# Ranking minibinder variants against a bacterial cupin

The target was a bacterial cupin.

Target sequence: MSVEHFTSDDASTWFQRLDQQIFLADVLAQDSGASISVGFARYGKGEKNPWKMTYDEALVITSGVFTVEGPSGSVTARAGEVIYLRSGAEVVYVADEDTELVYVTYPHWLAATESSAEAHRLHDFHEA

Starting binder: MLTKEERLFVGQVSFLATMGGESSVENLLKKYSKLKELEKDFEEIKSKGKKAFLKFLKEKYLN

Co-folded model of the target and the binder:
């Protein structure tokens, strides 16, 4: 049983959505044997990412101001606050300011997305 | 020398190799026959693991 420690410096490569200032990197990925994925994301001010959840996600905001627009309205969080997204929600991630955050997903977000009707969304990401 | 589109595609393969897994990479490569050389390379090197494949991508396709 190991205890592990991660920082964003543990991500050797970052991946970008389309041509946007939206970057992410798993530090605890689906090949780790863990039950969850953990990663870091960086959004430029004003960036938006429409998404449909096929997994549950906690977003821990570490800097900036971040909004998730969902079917029941929008929620906004700042550093030290958490946003929770449930599987099935169709959302838009919105960076109100330059934002850094940690994302935690259950199950693994990439496998869940790939095995769903949303698999096409994975084609939006490429090495930055 | 890769076209801009081909370089973007290699970046997408890097994404799936890094954050997904072997089956994710295989599925993407089979959809895009215009990079059959990369598909062949993947089949030859995949048994050597993720780190070897990512190093290979950088050296051959992303240098």
């Amino acid at each position: 049983m190991s205890v592990e420690h991660f920082t964003s410096d543990d991500a050797s490569t970052w991946f970008q959505r389309l041509d946007q200032q939206i970057f992410l990197a798993d530090v605890l990925a689906q090949d780790s044997g863990a039950s969850i994925s953990v990663g870091f994301a960086r959004y430029g001010k004003g960036e938006k990412n429409p998404w449909k959840m096929t997994y549950d996600e906690a977003l821990v905001i570490t800097s900036g101001v971040f909004t998730v627009e969902g079917p029941s309205g929008s929620v906004t969080a700042r550093a030290g606050e958490v946003i929770y997204l449930r599987s099935g929600a169709e959302v838009v991630y919105v960076a109100d300011e330059d934002t850094e955050l940690v994302y935690v997903t259950y199950p693994h977000w990439l496998a869940a997305t790939e095995s769903s009707a949303e698999a096409h969304r994975l084609h939006d990401f490429h090495e930055a | 020398m890769l076209t801009k589109e081909e370089r973007l595609f290699v970046g997408q393969v890097s994404f799936l190799a890094t954050m997904g897994g072997e089956s994710s990479v295989e599925n993407l490569l089979k959809k895009y026959s215009k990079l059959k050389e990369l598909e062949k390379d993947f089949e030859e090197i995949k048994s050597k693991g993720k780190k070897a494949f990512l190093k290979f991508l950088k050296e051959k396709y992303l240098n």

Every structure and binding outcome below was predicted by a model, and none was measured.

## Mutant 1: Thr18Trp

Thr18, in the binder's first helix, rested against target Phe15. Replacing it with tryptophan was expected to hurt badly relative to the starting baseline. The model could no longer place the binder reliably, perhaps because the indole was too bulky for that spot.

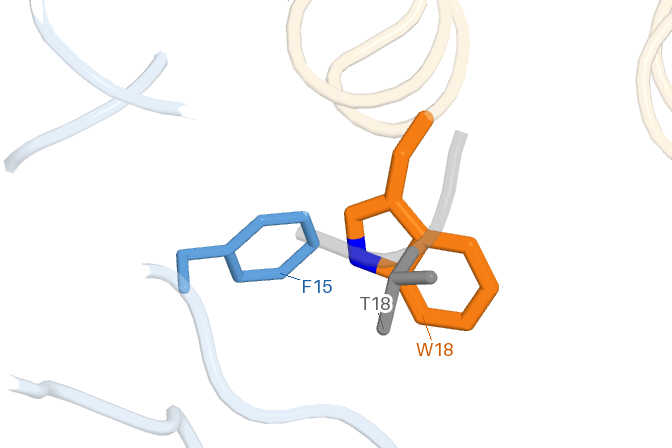
Thr18Trp beside target Phe15, with the old side chain in gray, the new one in orange and the target in blue. Each close-up shows one of several predicted models, with close polar atoms joined by dashes; the description keeps to bonds found in a majority of the models.

## Mutant 2: Gly11Leu and Phe15Gln

Binder Gly11 shared a backbone hydrogen bond with target Glu127, while binder Phe15 sat among target Phe15, Trp109, Leu110, Leu122 and Phe125. With leucine and glutamine in their respective places, predicted affinity was far lower. No dependable complex emerged. A polar amide seemed a poor match for that hydrophobic pocket, though the leucine may have contributed.

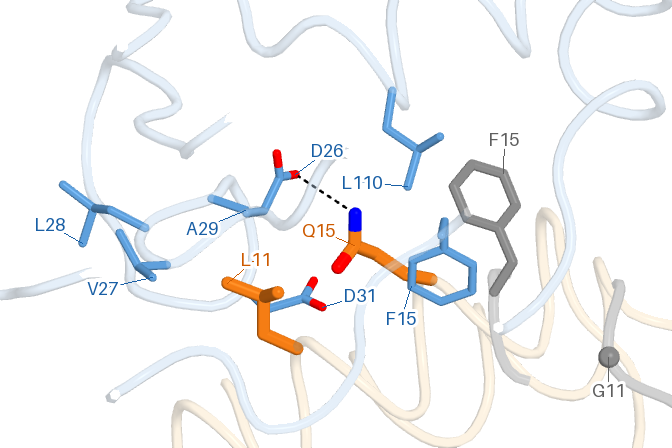
Phe15Gln and Gly11Leu, with target residues including Phe15, Asp26 and Leu110.

## Mutant 3: Phe15Trp and Leu28Ser

This pair enlarged the binder's pocket residue, Phe15, and shortened Leu28, which met target His123 from the second helix. The combination was computed to be unfavorable, and the binding geometry became uncertain. Crowding in the pocket, lost packing at the histidine, or both could have been responsible.

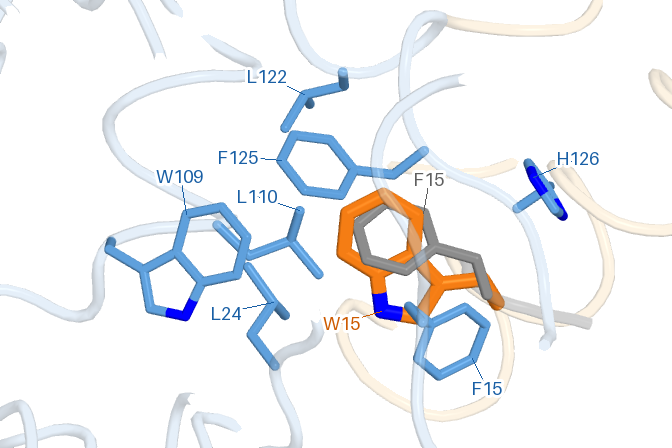
Phe15Trp among target residues including Phe15, Trp109, Leu122 and Phe125.

## Mutant 4: Leu16Phe and Leu62Phe

Two binder leucines became phenylalanine: Leu16 in the first helix, which contacted target Leu110, and Leu62 in the fourth, which only grazed target Glu127. By the model, this mutant was much less likely to bind. With no trustworthy placement, the contacts could not show which edit was at fault.

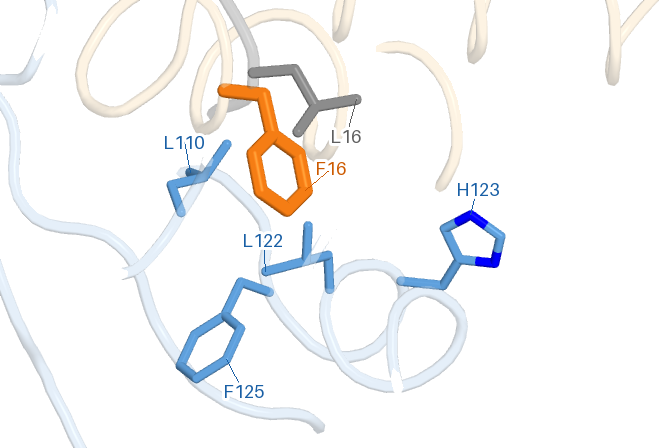
Leu16Phe, overlaid on the earlier design's pose, near target Leu110, Leu122, His123 and Phe125.

## Mutant 5: Leu28Phe

Binder Leu28, lying against target His123, was changed to phenylalanine. The modelled interface improved greatly, and this became the baseline. Phe28 kept the same partner, while binder Leu16 lost contact with target Leu110. A flat aromatic ring probably covered the histidine better than a branched chain had.

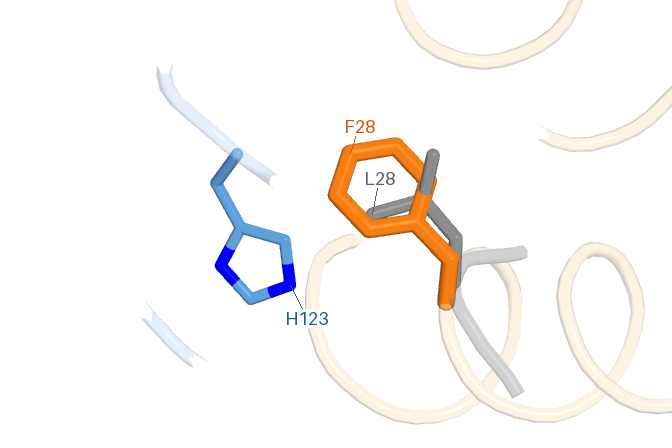
Leu28Phe next to target His123.

## Mutant 6: Leu16Phe and Glu22Ile

Neither binder Leu16 nor Glu22, in the second helix, held a steady target contact in this baseline. Changing them to phenylalanine and isoleucine was expected to help, and both edits were carried forward. Phe16 reached target Leu122 and His123, whereas Ile22 found no lasting partner. The added packing was a plausible cause, but the edits were not separated. Leu16Phe had also appeared in mutant 4, so its companion edit or the background evidently mattered.

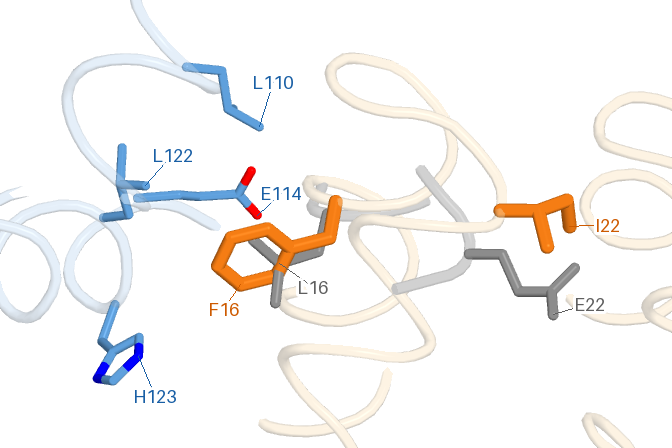
Leu16Phe and Glu22Ile, with target Leu110, Glu114, Leu122 and His123.

## Mutant 7: Phe16Gln and Lys50His

These edits replaced the binder ring lying on target Leu122 and His123, and the fourth-helix lysine that formed a salt bridge with target Asp31. Predicted affinity fell sharply, and the model found no convincing arrangement. Glutamine offered less nonpolar surface and histidine is mostly uncharged, so either interaction may have suffered.

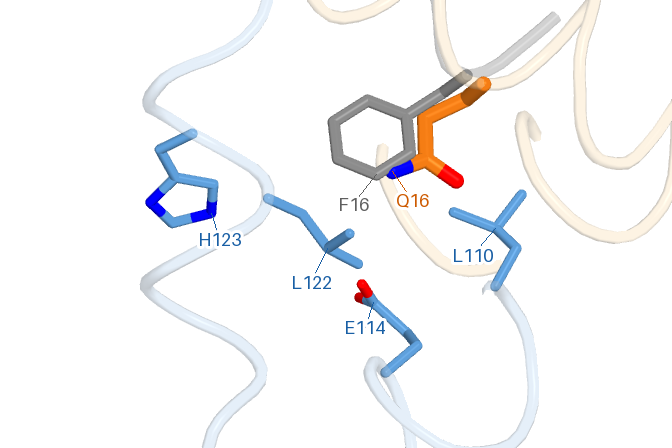
Phe16Gln near target Leu110, Glu114, Leu122 and His123.

## Mutant 8: Phe15Met and Met19Tyr

The binder's pocket-filling Phe15 became methionine, and Met19, which touched target Phe15, Ala25 and Asp26, became tyrosine. The modelled interface deteriorated severely.

Tyr19 kept those partners, added target Ala29 and Trp109, and hydrogen-bonded to the backbones of Asp26 and Asp31. Met15, however, missed target Leu110. Elsewhere, binder Gln12 gained packing on target His123, binder Phe16 traded that histidine for Leu110 and Glu114, and the hydrogen bonds from binder Gly20 to target Gln30 and binder Ser24 to target Glu114 disappeared. The new contacts apparently failed to compensate for a disturbed fit.

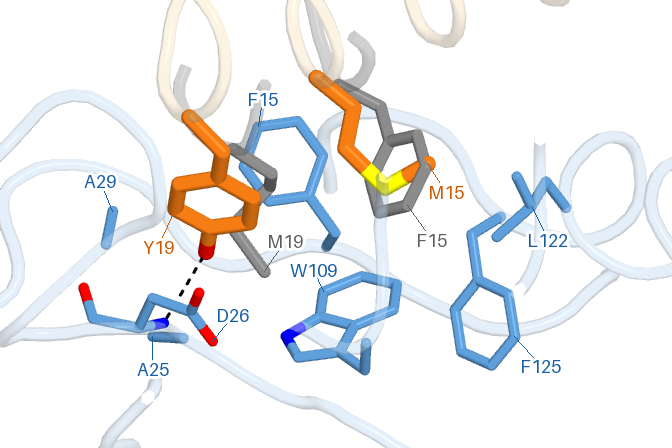
Met19Tyr and Phe15Met, with target residues including Phe15, Asp26, Trp109 and Phe125.

## Mutant 9: Leu8Ala and Phe16Leu

Two first-helix side chains were trimmed: Leu8, which leaned on target His126, and Phe16, which covered target Leu122 and His123. The result was computed to be highly unfavorable, with no well-defined binding mode. Reduced packing was a likely reason, although each edit's share was unknown.

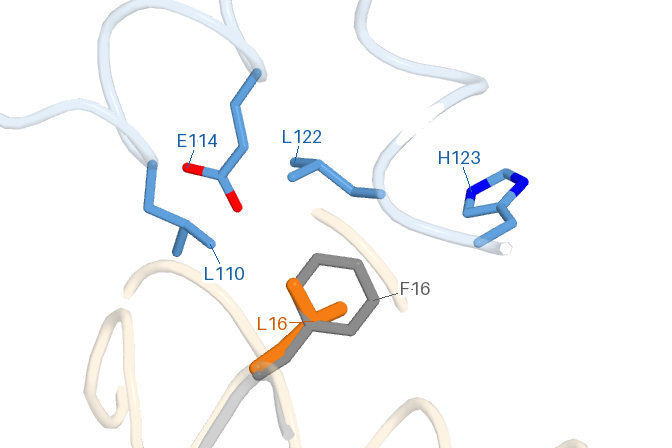
Phe16Leu with target Leu110, Glu114, Leu122 and His123.

## Mutant 10: Phe15Val

Binder Phe15 was now edited alone, exchanging the ring in the target's hydrophobic pocket for valine. The model rated binding far less likely and could not settle on a position for the binder. Hydrophobicity alone seemed insufficient: valine was probably too short, and its branching also suits helices poorly.

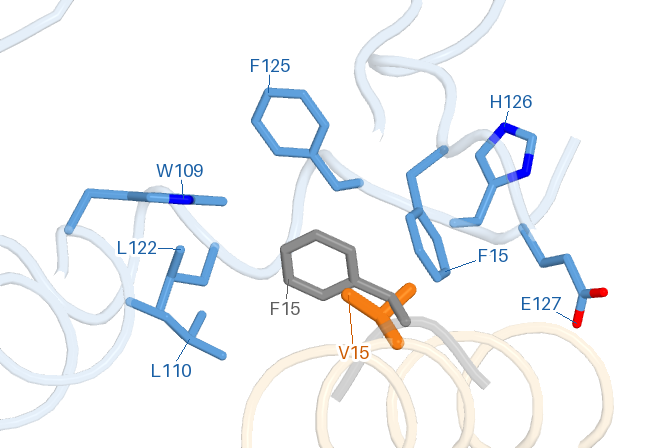
Phe15Val among target residues including Phe15, Trp109, Leu110, Leu122 and Phe125.

## Mutant 11: Gly11Asn

Asparagine replaced binder Gly11, whose contact was a backbone hydrogen bond to target Glu127. Predicted affinity was essentially unchanged, so the baseline stayed. Asn11 preserved the bond and added packing against target His126 and Glu127, suggesting room for a side chain but little reward for this one.

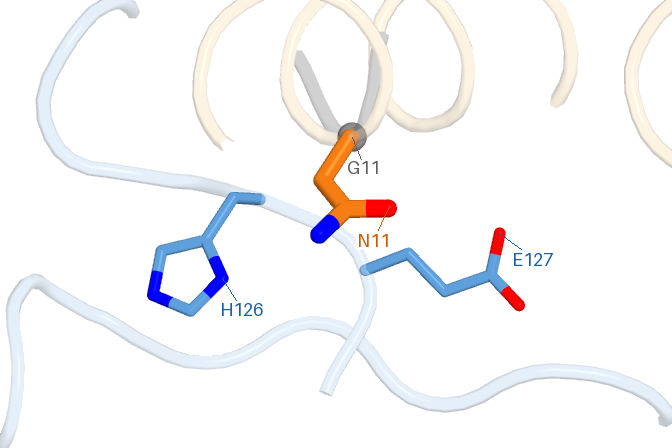
Gly11Asn beside target His126 and Glu127.

## Mutant 12: Ser24Arg

Ser24, in the binder's second helix, hydrogen-bonded to target Gln30 and Glu114. An arginine there was expected to hurt. Arg24 formed a salt bridge with Glu114 and lay against target Leu110 and Ala111, but lacked the Gln30 bond. Ordering and desolvating a long charged chain may have cost more than it returned.

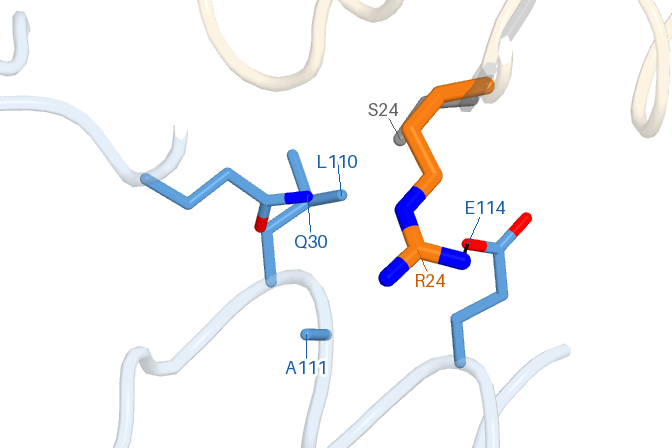
Ser24Arg with target Gln30, Leu110, Ala111 and Glu114.

## Mutant 13: Phe28Leu

Binder Phe28, resting on target His123, was returned to leucine. The modelled interface deteriorated. Leu28 only brushed the histidine, which supported the idea that the ring provided better coverage.

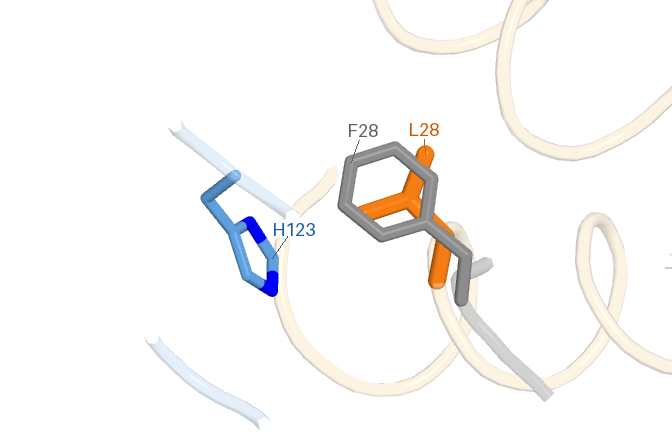
Phe28Leu next to target His123.

## Mutant 14: Gln12Thr

First-helix Gln12, hydrogen-bonded to the backbone of target His123, was swapped for threonine. The edit was computed to be neutral and was not kept. Thr12 bonded to the backbone of target Phe125 instead, so one polar contact seemingly stood in for another.

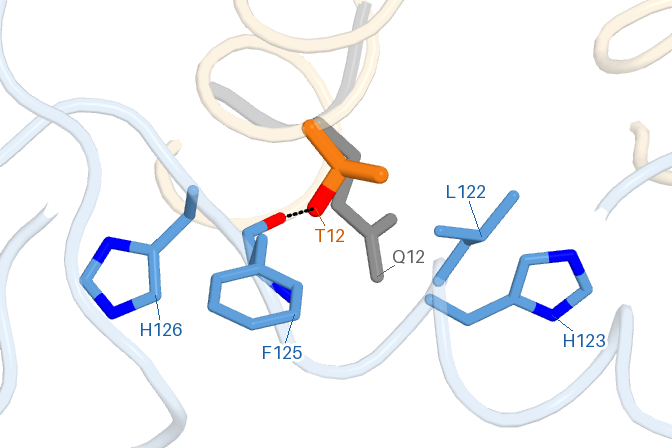
Gln12Thr near target Leu122, His123, Phe125 and His126.

## Mutant 15: Tyr32Asn

Tyr32, in a binder loop, pressed against target His123 and was changed to asparagine. Predicted affinity was higher, and the edit joined the baseline. Asn32 made only glancing contact with the histidine, so the contacts did not explain the gain. Relief of crowding around that residue was one possibility.

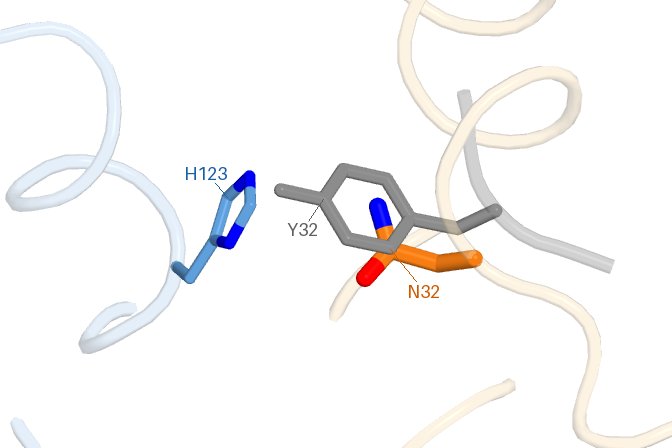
Tyr32Asn beside target His123.

## Mutant 16: Ser14Ala

In the first helix, Ser14 both touched and hydrogen-bonded to target Glu127. With alanine there, the design was less likely to bind, by the model. Ala14 merely skimmed target Phe15 and Glu127, pointing to the missing hydroxyl as the probable cause.

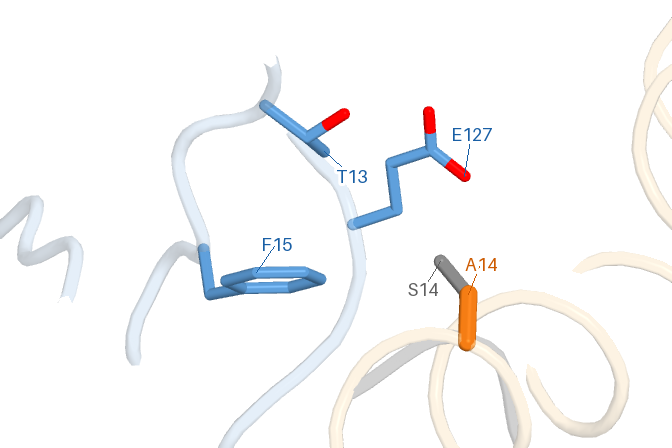
Ser14Ala with target Thr13, Phe15 and Glu127.

## Mutant 17: Phe28Leu

Binder Phe28, still against target His123, was again changed to leucine, now with Asn32 present. This was computed to be unfavorable. Leu28 hardly reached the histidine, and a new contact between binder Met19 and target Leu110 apparently did not make up for it.

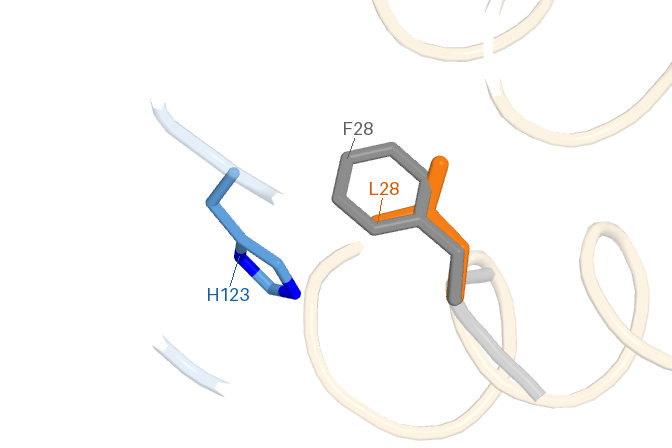
Phe28Leu with target His123.

## Mutant 18: Ser24Tyr

Tyrosine replaced binder Ser24, which in this baseline hydrogen-bonded to target Glu114. Predicted affinity stayed about level, and serine was retained. Tyr24 hydrogen-bonded to target Gln30 and lay against Gln30, Leu110 and Glu114. Meanwhile, binder Met19 lost target Ala25 and binder Gly20 lost its bond to Gln30, so gains and losses may have cancelled.

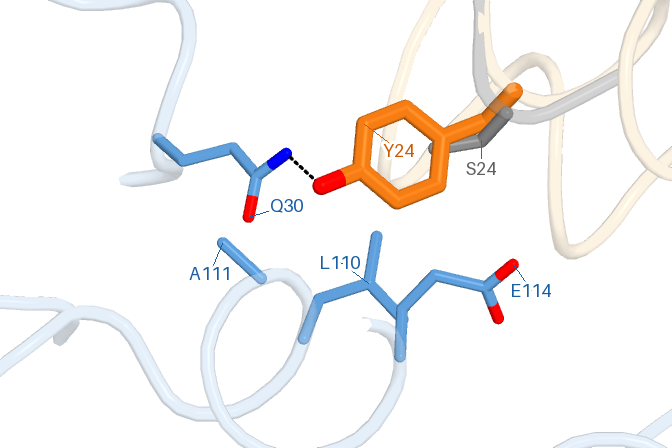
Ser24Tyr near target Gln30, Leu110, Ala111 and Glu114.

## The final design and what the target wants

The best design was mutant 15, carrying Leu16Phe, Glu22Ile, Leu28Phe and Tyr32Asn. Its interface was modelled with confidence, and its predicted binding ranked far above that of the start.

Final sequence: MLTKEERLFVGQVSFFATMGGISSVENFLKKNSKLKELEKDFEEIKSKGKKAFLKFLKEKYLN

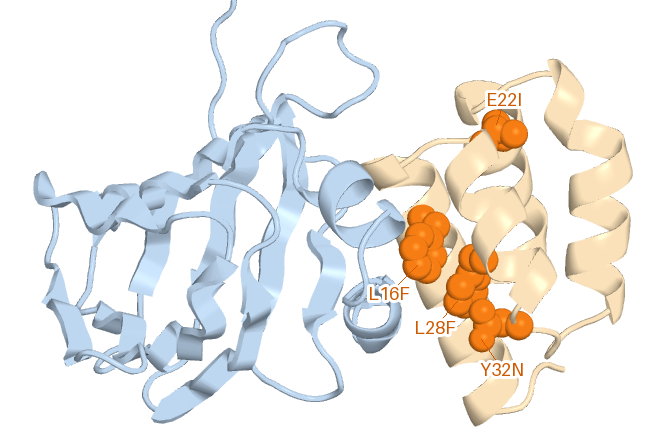
The final complex, with the target in pale blue, the binder in pale orange and side chains that differ from the start as orange spheres.

The predictions favored a hydrophobic center on the binder's first helix. Phenylalanine at position 15 filled the pocket of target Phe15, Trp109, Leu110, Leu122 and Phe125, supported by a compact Thr18 and a flexible Met19. Phenylalanine at binder position 28, against target His123, had the clearest support from single edits. Binder Phe16 on target Leu122 and His123, Leu8 on target His126, and Lys50 opposite target Asp31 also belonged to the preferred interface, but were only tested in paired edits.

Around that center, the model preferred small polar side chains on the binder: Ser14 for target Glu127, and asparagine over tyrosine at position 32. Position 24 accepted serine or tyrosine, position 12 glutamine or threonine, and position 11 glycine or asparagine.

The predictions argued against tryptophan at binder position 18, arginine at 24, removing the hydroxyl at 14, and giving up the ring at 15 or 28. Extra contacts alone were no guarantee of higher predicted affinity, especially when existing ones were lost.